How can a small helical binder cover a hydrophobic patch while accommodating the polar groups around it? This site on 5-formyltetrahydrofolate cyclo-ligase from Nocardiaceae presents tryptophan, isoleucine and alanines along a helix, with glutamines, serines and an arginine nearby. All structures and outcomes here are computed, so they are plausible predictions that no experiment has checked.

Target sequence: MTPQTKAQWRQIALAARDAVSEHTRNTETAALITHIRSVIVDGSTVCAYVPTRTEPGSTDLLDAVAEIAQRVLLPITGEPGPLSWVEYSGADGLRPAKYGIREPVGPVLPPEALSDVECMLVPALAVDLRGTRLGRGAGFYDRTLGSVGPQTRLVAIVRDSELVEALPADDHDIPMGWALTPRGGLTQLKGD

Starting binder, 63 residues: PNYLTEEELIAELKKLGATEKNLNSPAMQLLLVILRNMPKDDEDAKAVMKAIFAHVRKEEAKQ

The two are predicted to dock like this:
């Protein structure tokens, strides 16, 4: 019996995501906004991301985070390495980038800006009960997670069907501490 | 929440053409994992099932 691989998981998760209707995506966004108030610490600095069309959430979710947090930092991609971060200034401050991704416009923050981050909302195709995260495979978050402070809460945002019992893991994976799902809300994971 | 049981999921997959051999494949087991976490009345559940099963059949046909 051949064990399931990350590549197999990615293919299946992406096929499932492509089948989700716009109505469901809107319902999921509304549900995530309801939960986000119990996730975000008032006045804190938060790392988030701009959801793609097939990911749960939208810029409405980012706006909800920004109403609670003092600062919201969003990633931009550059040369291979950890992600660079720019402050979110509202949806009008986003520009189109590759692959249907939208990125913030503004000064790139120094790496020290991540030392104050209370919570990082992390995109994932799936996450398991021990905190193993399945990403799209490009490695940007994998390289970034090692540089966040030990007190930073790592929260994977996935659909309810994407919080699973077990995923394949690598020895050096940084586990997520929580999963946030539209119906289930915030679930603490048993990482390390 | 009212979720499809594994038996109900397998019955739906057999209507789509799944065989006993298909059902044991790693990709089909992943499909079952994903679908077990979707509520029974989820309006997208059948579309998701069809999309994943079509992907699995396409990949198995290459073998």
């Amino acid at each position: 019996m051949t064990p399931q691989t990350k590549a197999q998981w990615r293919q299946i998760a992406l096929a499932a995501r492509d089948a989700v209707s716009e109505h469901t995506r809107n319902t999921e966004t509304a549900a995530l906004i309801t939960h986000i108030r119990s996730v975000i610490v008032d006045g804190s600095t938060v790392c988030a991301y701009v959801p793609t069309r097939t990911e749960p959430g939208s810029t409405d979710l980012l706006d909800a985070v920004a109403e609670i947090a003092q600062r919201v930092l969003l990633p931009i991609t550059g040369e291979p390495g950890p992600l660079s971060w720019v402050e979110y200034s509202g949806a009008d401050g986003l520009r189109p980038a590759k692959y249907g991704i939208r990125e913030p416009v503004g000064p790139v923050l120094p790496p020290e800006a991540l030392s104050d981050v209370e919570c990082m909302l992390v995109p994932a195709l799936a996450v398991d009960l021990r905190g193993t995260r399945l990403g799209r495979g490009a490695g940007f978050y994998d390289r970034t997670l090692g540089s966040v402070g030990p007190q930073t809460r790592l929260v994977a945002i996935v659909r309810d069907s994407e919080l699973v019992e077990a995923l394949p893991a690598d020895d050096h994976d940084i586990p997520m501490g929580w999963a946030l799902t539209p119906r289930g809300g915030l679930t603490q994971l048993k990482g390390d | 929440p009212n979720y499809l049981t594994e038996e109900e999921l397998i019955a739906e997959l057999k209507k789509l053409g799944a065989t006993e051999k298909n059902l044991n494949s790693p990709a089909m087991q992943l499909l079952l994992v994903i679908l077990r976490n979707m509520p029974k009345d989820d309006e997208d559940a059948k579309a998701v099932m069809k999309a994943i099963f079509a992907h699995v059949r396409k990949e198995e046909a290459k073998q």

Every substitution is in the binder. Each mutant is compared with its parent, the best design so far, and its substitutions carry forward only if it becomes the new parent.

## Mutant 1

Problem: What does Ile34→Asn do in helix 3?

Solution: It is predicted to diminish binding. Ile34 rests against target Ile12, whereas the mutant has no reliably modelled placement. A polar amide is probably a poor partner for that hydrocarbon side chain.

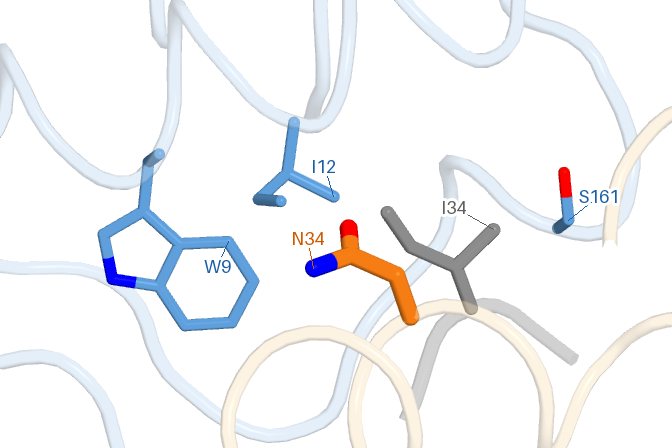
Ile34→Asn, with the old side chain gray, the new one orange, and target Trp9, Ile12 and Ser161 blue. Here and below, any dashes link polar atoms that lie close in one sampled model; the text counts only contacts that most of the models share.

## Mutant 2

Problem: How does Asn37→Leu fare, one turn further along?

Solution: This is also predicted to diminish binding. Asn37 lies against target Ser161, and with leucine the binder's position becomes uncertain. Leucine is similar in size but lacks the amide, though the contacts do not establish why it fares worse.

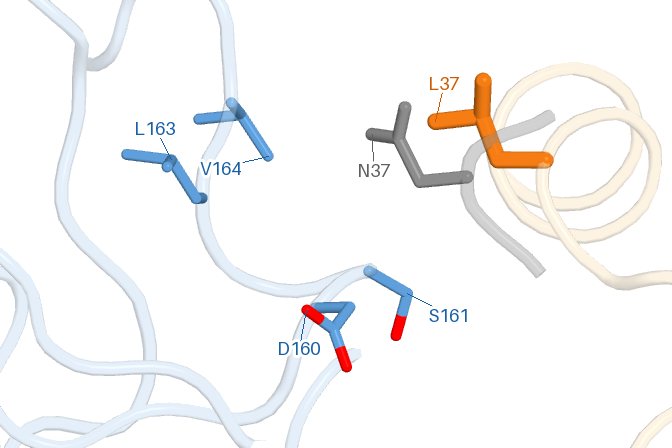
Asn37→Leu near target Asp160, Ser161, Leu163 and Val164.

## Mutant 3

Problem: What follows from Leu30→Ile in helix 3?

Solution: It is predicted to boost binding greatly, and this mutant becomes the parent. Both isomers touch target Gln4, Gln8, Trp9 and Ile12. Elsewhere, binder Ile34 gains target Trp9, while binder Val48 loses target Ala19. Isoleucine branches closer to the backbone, which may seat the helix better on the hydrophobic patch.

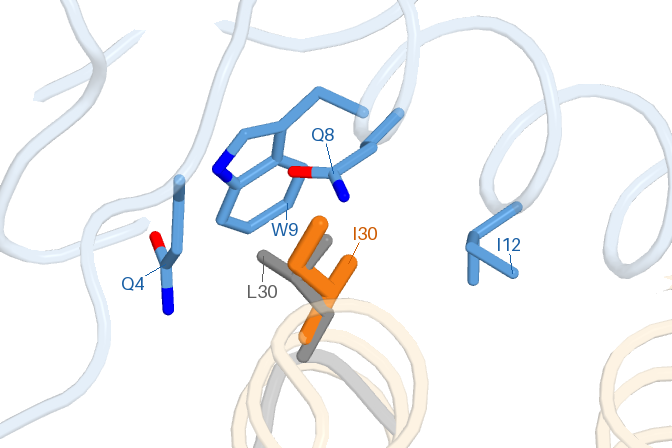
Leu30→Ile among target Gln4, Gln8, Trp9 and Ile12.

## Mutant 4

Problem: What happens with Pro39→Asp, in the loop after helix 3?

Solution: The substitution is predicted to diminish binding. Proline leans on target Arg183, but aspartate hardly reaches it. Opposite charges do not guarantee a salt bridge, and losing proline's rigid ring may loosen the loop.

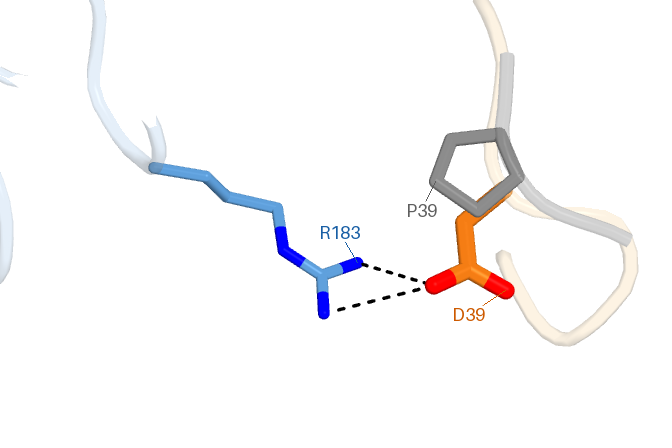
Pro39→Asp beside target Arg183.

## Mutant 5

Problem: What does Glu43→Arg + Asp44→Pro do where the loop enters helix 4?

Solution: The pair is predicted to diminish binding. Both parent acids hydrogen-bond to target Ser21 and Thr24, with Glu43 also touching target His23 and Asp44 target Val20. Arg43 finds no lasting partner, and Pro44 only grazes target Thr24. The lost hydrogen bonds are a likely cause, though neither substitution is tested alone.

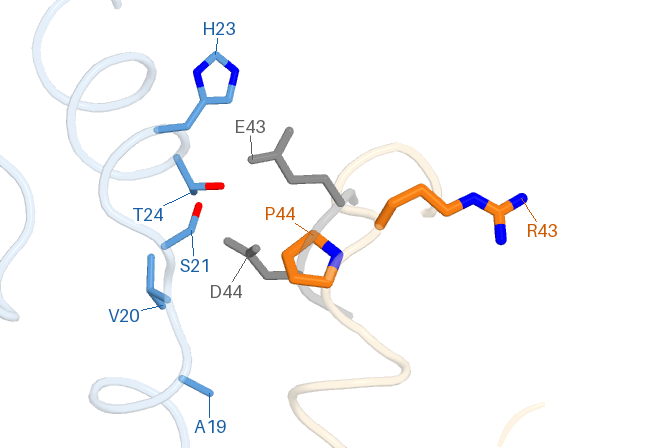
Glu43→Arg + Asp44→Pro near target Val20, Ser21, His23 and Thr24.

## Mutant 6

Problem: How does Asn24→Met + Ile52→Arg fare, in helices 2 and 4?

Solution: Together they are predicted to diminish binding sharply. In the parent, Asn24 merely brushes target Thr2, while Ile52 covers target Ile12 and Ala16. The mutant yields no dependable complex. Placing a charge against that nonpolar surface is the likelier cause, but the methionine may contribute.

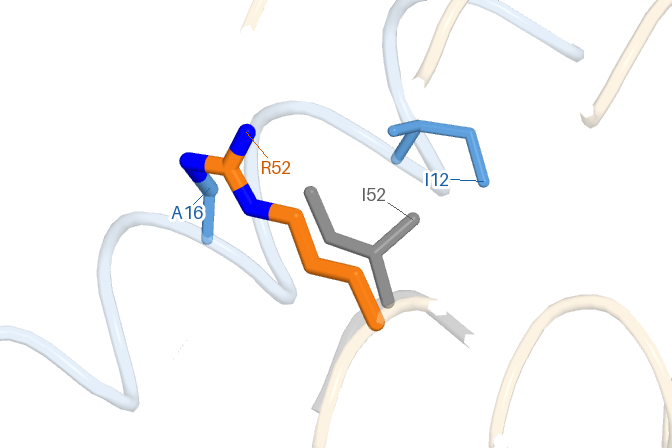
Ile52→Arg beside target Ile12 and Ala16.

## Mutant 7

Problem: What comes of Asn37→Phe in helix 3?

Solution: Predicted binding stays about level, so the parent stands. The ring keeps target Ser161 and adds target Asp160. Among other shifts, binder Arg36 gains a hydrogen bond to the backbone of target Ser161, while binder Glu43 loses one to target Thr24. Gains and losses may cancel. Hydrophobicity alone therefore cannot explain leucine's result here.

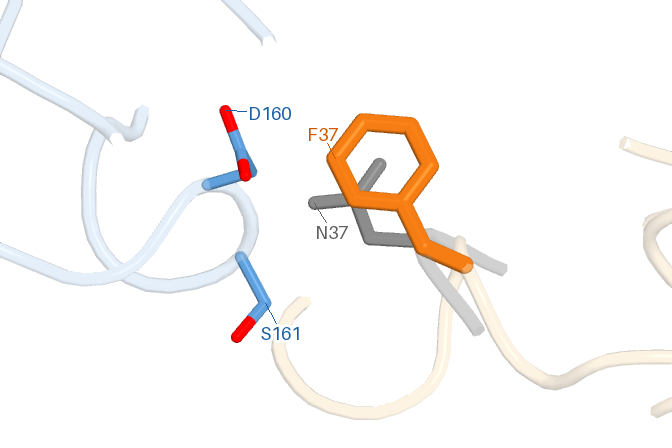
Asn37→Phe near target Asp160 and Ser161, with the old binder overlaid on the new pose.

## Mutant 8

Problem: What does Glu43→Ser + His55→Leu do, in the loop and helix 4?

Solution: Predicted binding is essentially unchanged, and neither is kept. Ser43 gives up glutamate's hydrogen bonds to target Ser21 and Thr24. Leu55 retains histidine's contact with target Gln11 but not target Ala15. Unless the substitutions offset each other, the Glu43 bonds are dispensable, which hints that Asp44 matters more.

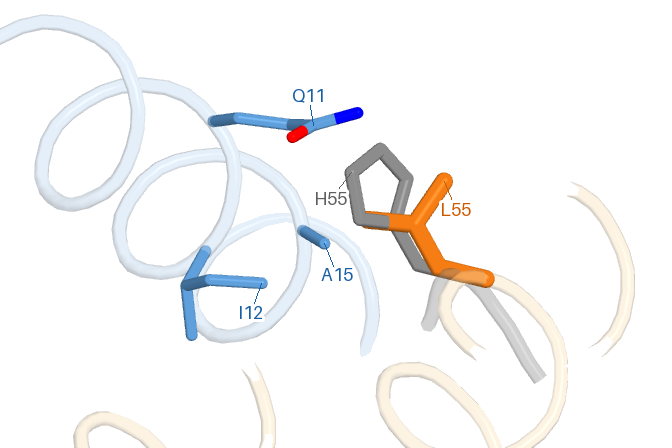
His55→Leu near target Gln11, Ile12 and Ala15.

## Mutant 9

Problem: How does Ile30→Gln fare in helix 3?

Solution: It is predicted to diminish binding severely. Ile30 nestles among target Gln4, Gln8, Trp9 and Ile12, but the glutamine mutant cannot be placed with confidence. Despite the two target glutamines, this spot seems to need a compact nonpolar side chain.

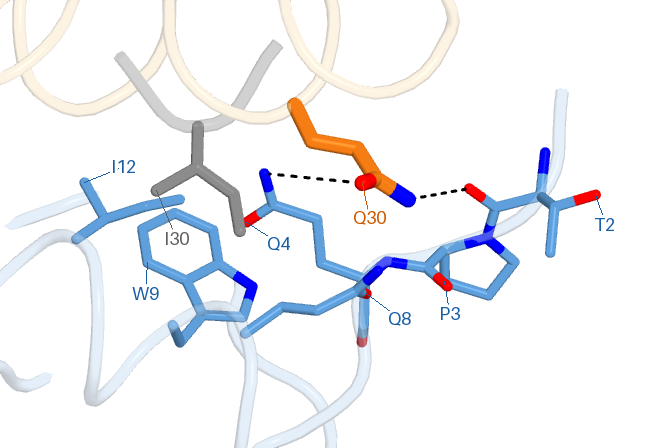
Ile30→Gln among target Gln4, Gln8, Trp9 and Ile12.

## Mutant 10

Problem: What happens with Leu31→Gly, the next residue along?

Solution: Glycine is predicted to boost binding strongly, giving a new parent. Both residues only skim target Ile12, while binder His55 shifts from target Ala15 to target Ile12. These contacts explain little. Glycine usually destabilizes helices, but removing bulk here may let the binder settle more favorably.

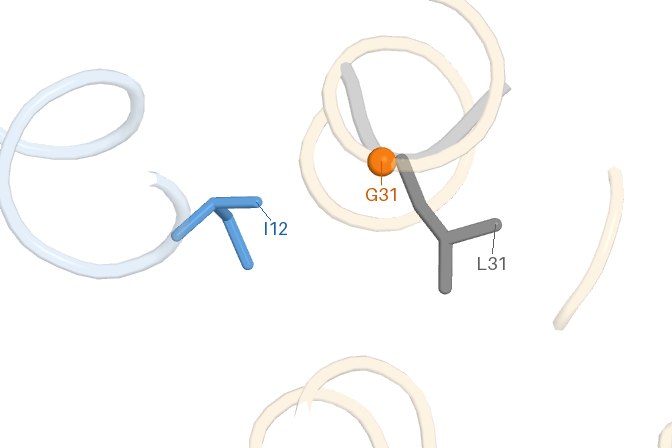
Leu31→Gly beside target Ile12.

## Mutant 11

Problem: What follows from Val33→Phe + Ala47→Trp, in helices 3 and 4?

Solution: This combination is predicted to diminish binding greatly. Val33 bridges target Trp9 and Val164, whereas Phe33 keeps only the tryptophan. Binder position 47 scarcely meets target Ala19 either way, and binder Glu43 loses target Ser21 and His23. One or both large rings may disturb the fit.

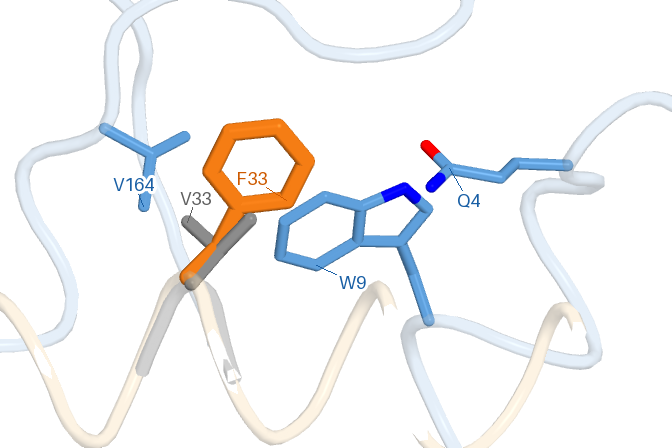
Val33→Phe near target Gln4, Trp9 and Val164.

## Mutant 12

Problem: How does Ile34→Tyr + Ile52→Phe fare, in the same two helices?

Solution: The pair is predicted to diminish binding. Tyr34 trades isoleucine's contacts with target Trp9 and Ile12 for target Ala16, Ser161 and Glu162, hydrogen-bonding to the last. Phe52 keeps target Ile12 and Ala16 and adds target Ala15. The new contacts may not repay the lost central packing, though the two effects cannot be separated.

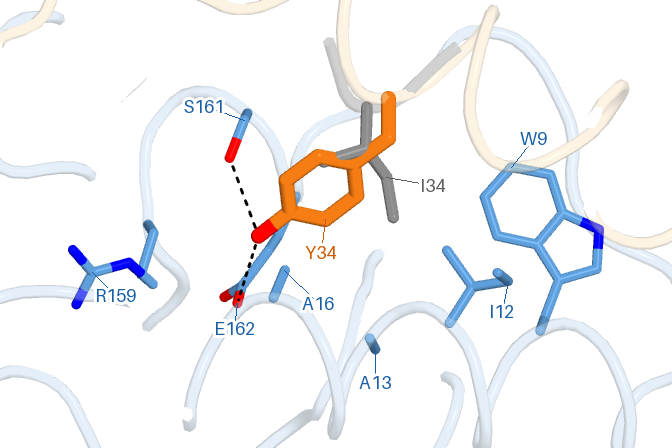
Ile34→Tyr near target Trp9, Ile12, Ala16, Ser161 and Glu162.

## Mutant 13

Problem: What does Gly31→Ala do in helix 3?

Solution: The added methyl group is predicted to diminish binding. Contact with target Ile12 stays marginal, binder His55 regains target Ala15, and binder Glu43 loses its hydrogen bond to target Ser21. Since both alanine and leucine trail glycine, space here may be tight.

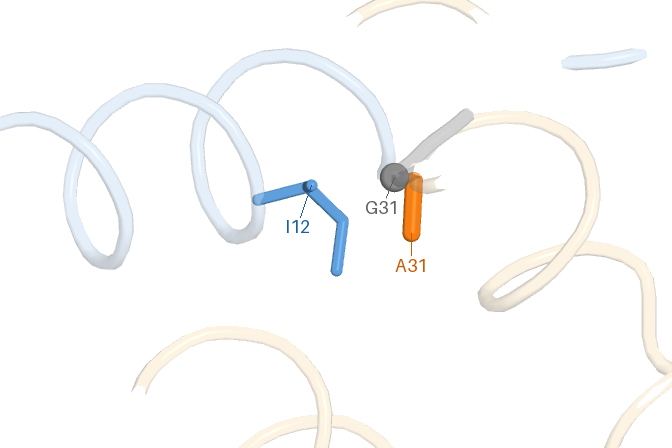
Gly31→Ala beside target Ile12.

## Mutant 14

Problem: What comes of Pro26→Gln + Met38→Gln, in helix 3 and the following loop?

Solution: Predicted binding hardly moves, and the parent stays. Where Pro26 touches target Thr2, Gln26 hydrogen-bonds to that residue's backbone and to target Gln8. Binder position 38 remains on the fringe near target Ser161. Exposed hydrogen bonds compete with water, which may explain why these add so little.

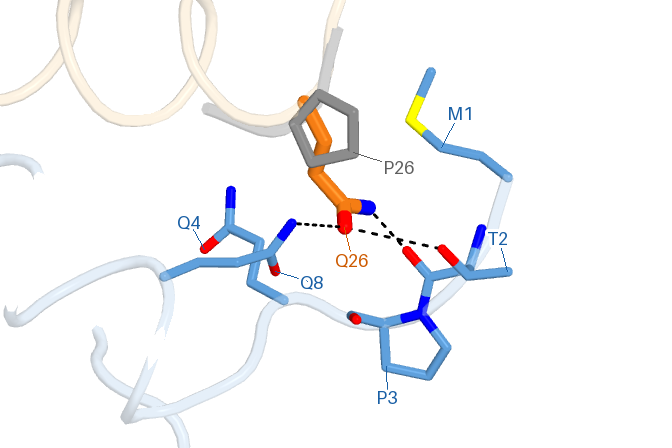
Pro26→Gln near target Thr2, Gln4 and Gln8.

## Mutant 15

Problem: How does Asn24→Lys fare in helix 2?

Solution: It is predicted to leave binding much the same and is not kept. Neither residue holds a consistent target contact, so the added charge probably faces solvent.

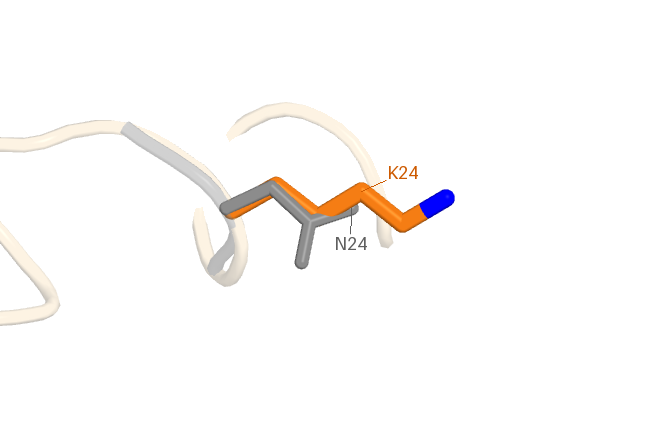
Asn24→Lys, with no target residue close enough to draw.

## Mutant 16

Problem: What happens with Ala27→Tyr + Ala45→Leu, in helices 3 and 4?

Solution: The pair is predicted to boost binding and is carried forward. Tyr27 keeps alanine's contact with target Ile12 and extends to target Gln8, while neither residue at binder position 45 engages the target steadily. Binder Asn37 gains a hydrogen bond to the backbone of target Ser161, and binder His55 one to target Gln11. Meanwhile, target Arg183 loses its packing with binder Pro39 and its salt bridge with binder Asp41. The ring's wider coverage may help, but leucine could also act through the binder's fold.

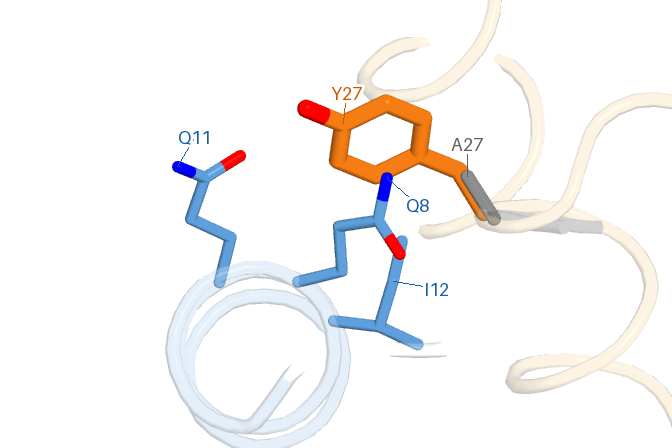
Ala27→Tyr near target Gln8, Gln11 and Ile12.

## What this target wants

The best design overall is mutant 16. Its accumulated substitutions, Ala27→Tyr + Leu30→Ile + Leu31→Gly + Ala45→Leu, are predicted to boost binding greatly over the start, and its interface is modelled with confidence.

Final binder: PNYLTEEELIAELKKLGATEKNLNSPYMQIGLVILRNMPKDDEDLKAVMKAIFAHVRKEEAKQ

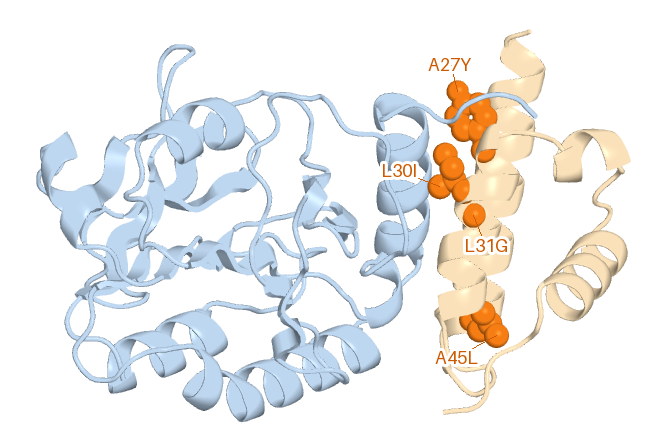
The final complex, with the target pale blue, the binder pale orange and side chains that differ from the start as orange spheres.

The predictions favor branched aliphatic side chains at the center: binder Ile30 and Ile34 on target Trp9 and Ile12, binder Val33 between target Trp9 and Val164, and binder Val48 and Ile52 over target Ala16. Around this core, they favor glycine at binder position 31, and Tyr27 together with Leu45.

At the rim, they favor keeping binder Asp44 for its hydrogen bonds to target Ser21 and Thr24, and Pro39 in the binder's loop. Binder Asn37 suits the backbone of target Ser161 and Leu163, although phenylalanine is tolerated in an earlier parent.

In the binder, the predictions argue against polar amides at positions 30 and 34, leucine at 37 and added bulk at 31. On the less certain evidence of paired substitutions, they also disfavor arginine at 52 and aromatic rings at 33 with 47, or 34 with 52. Overall, a close nonpolar fit appears to count for more than extra hydrogen bonds at the edge.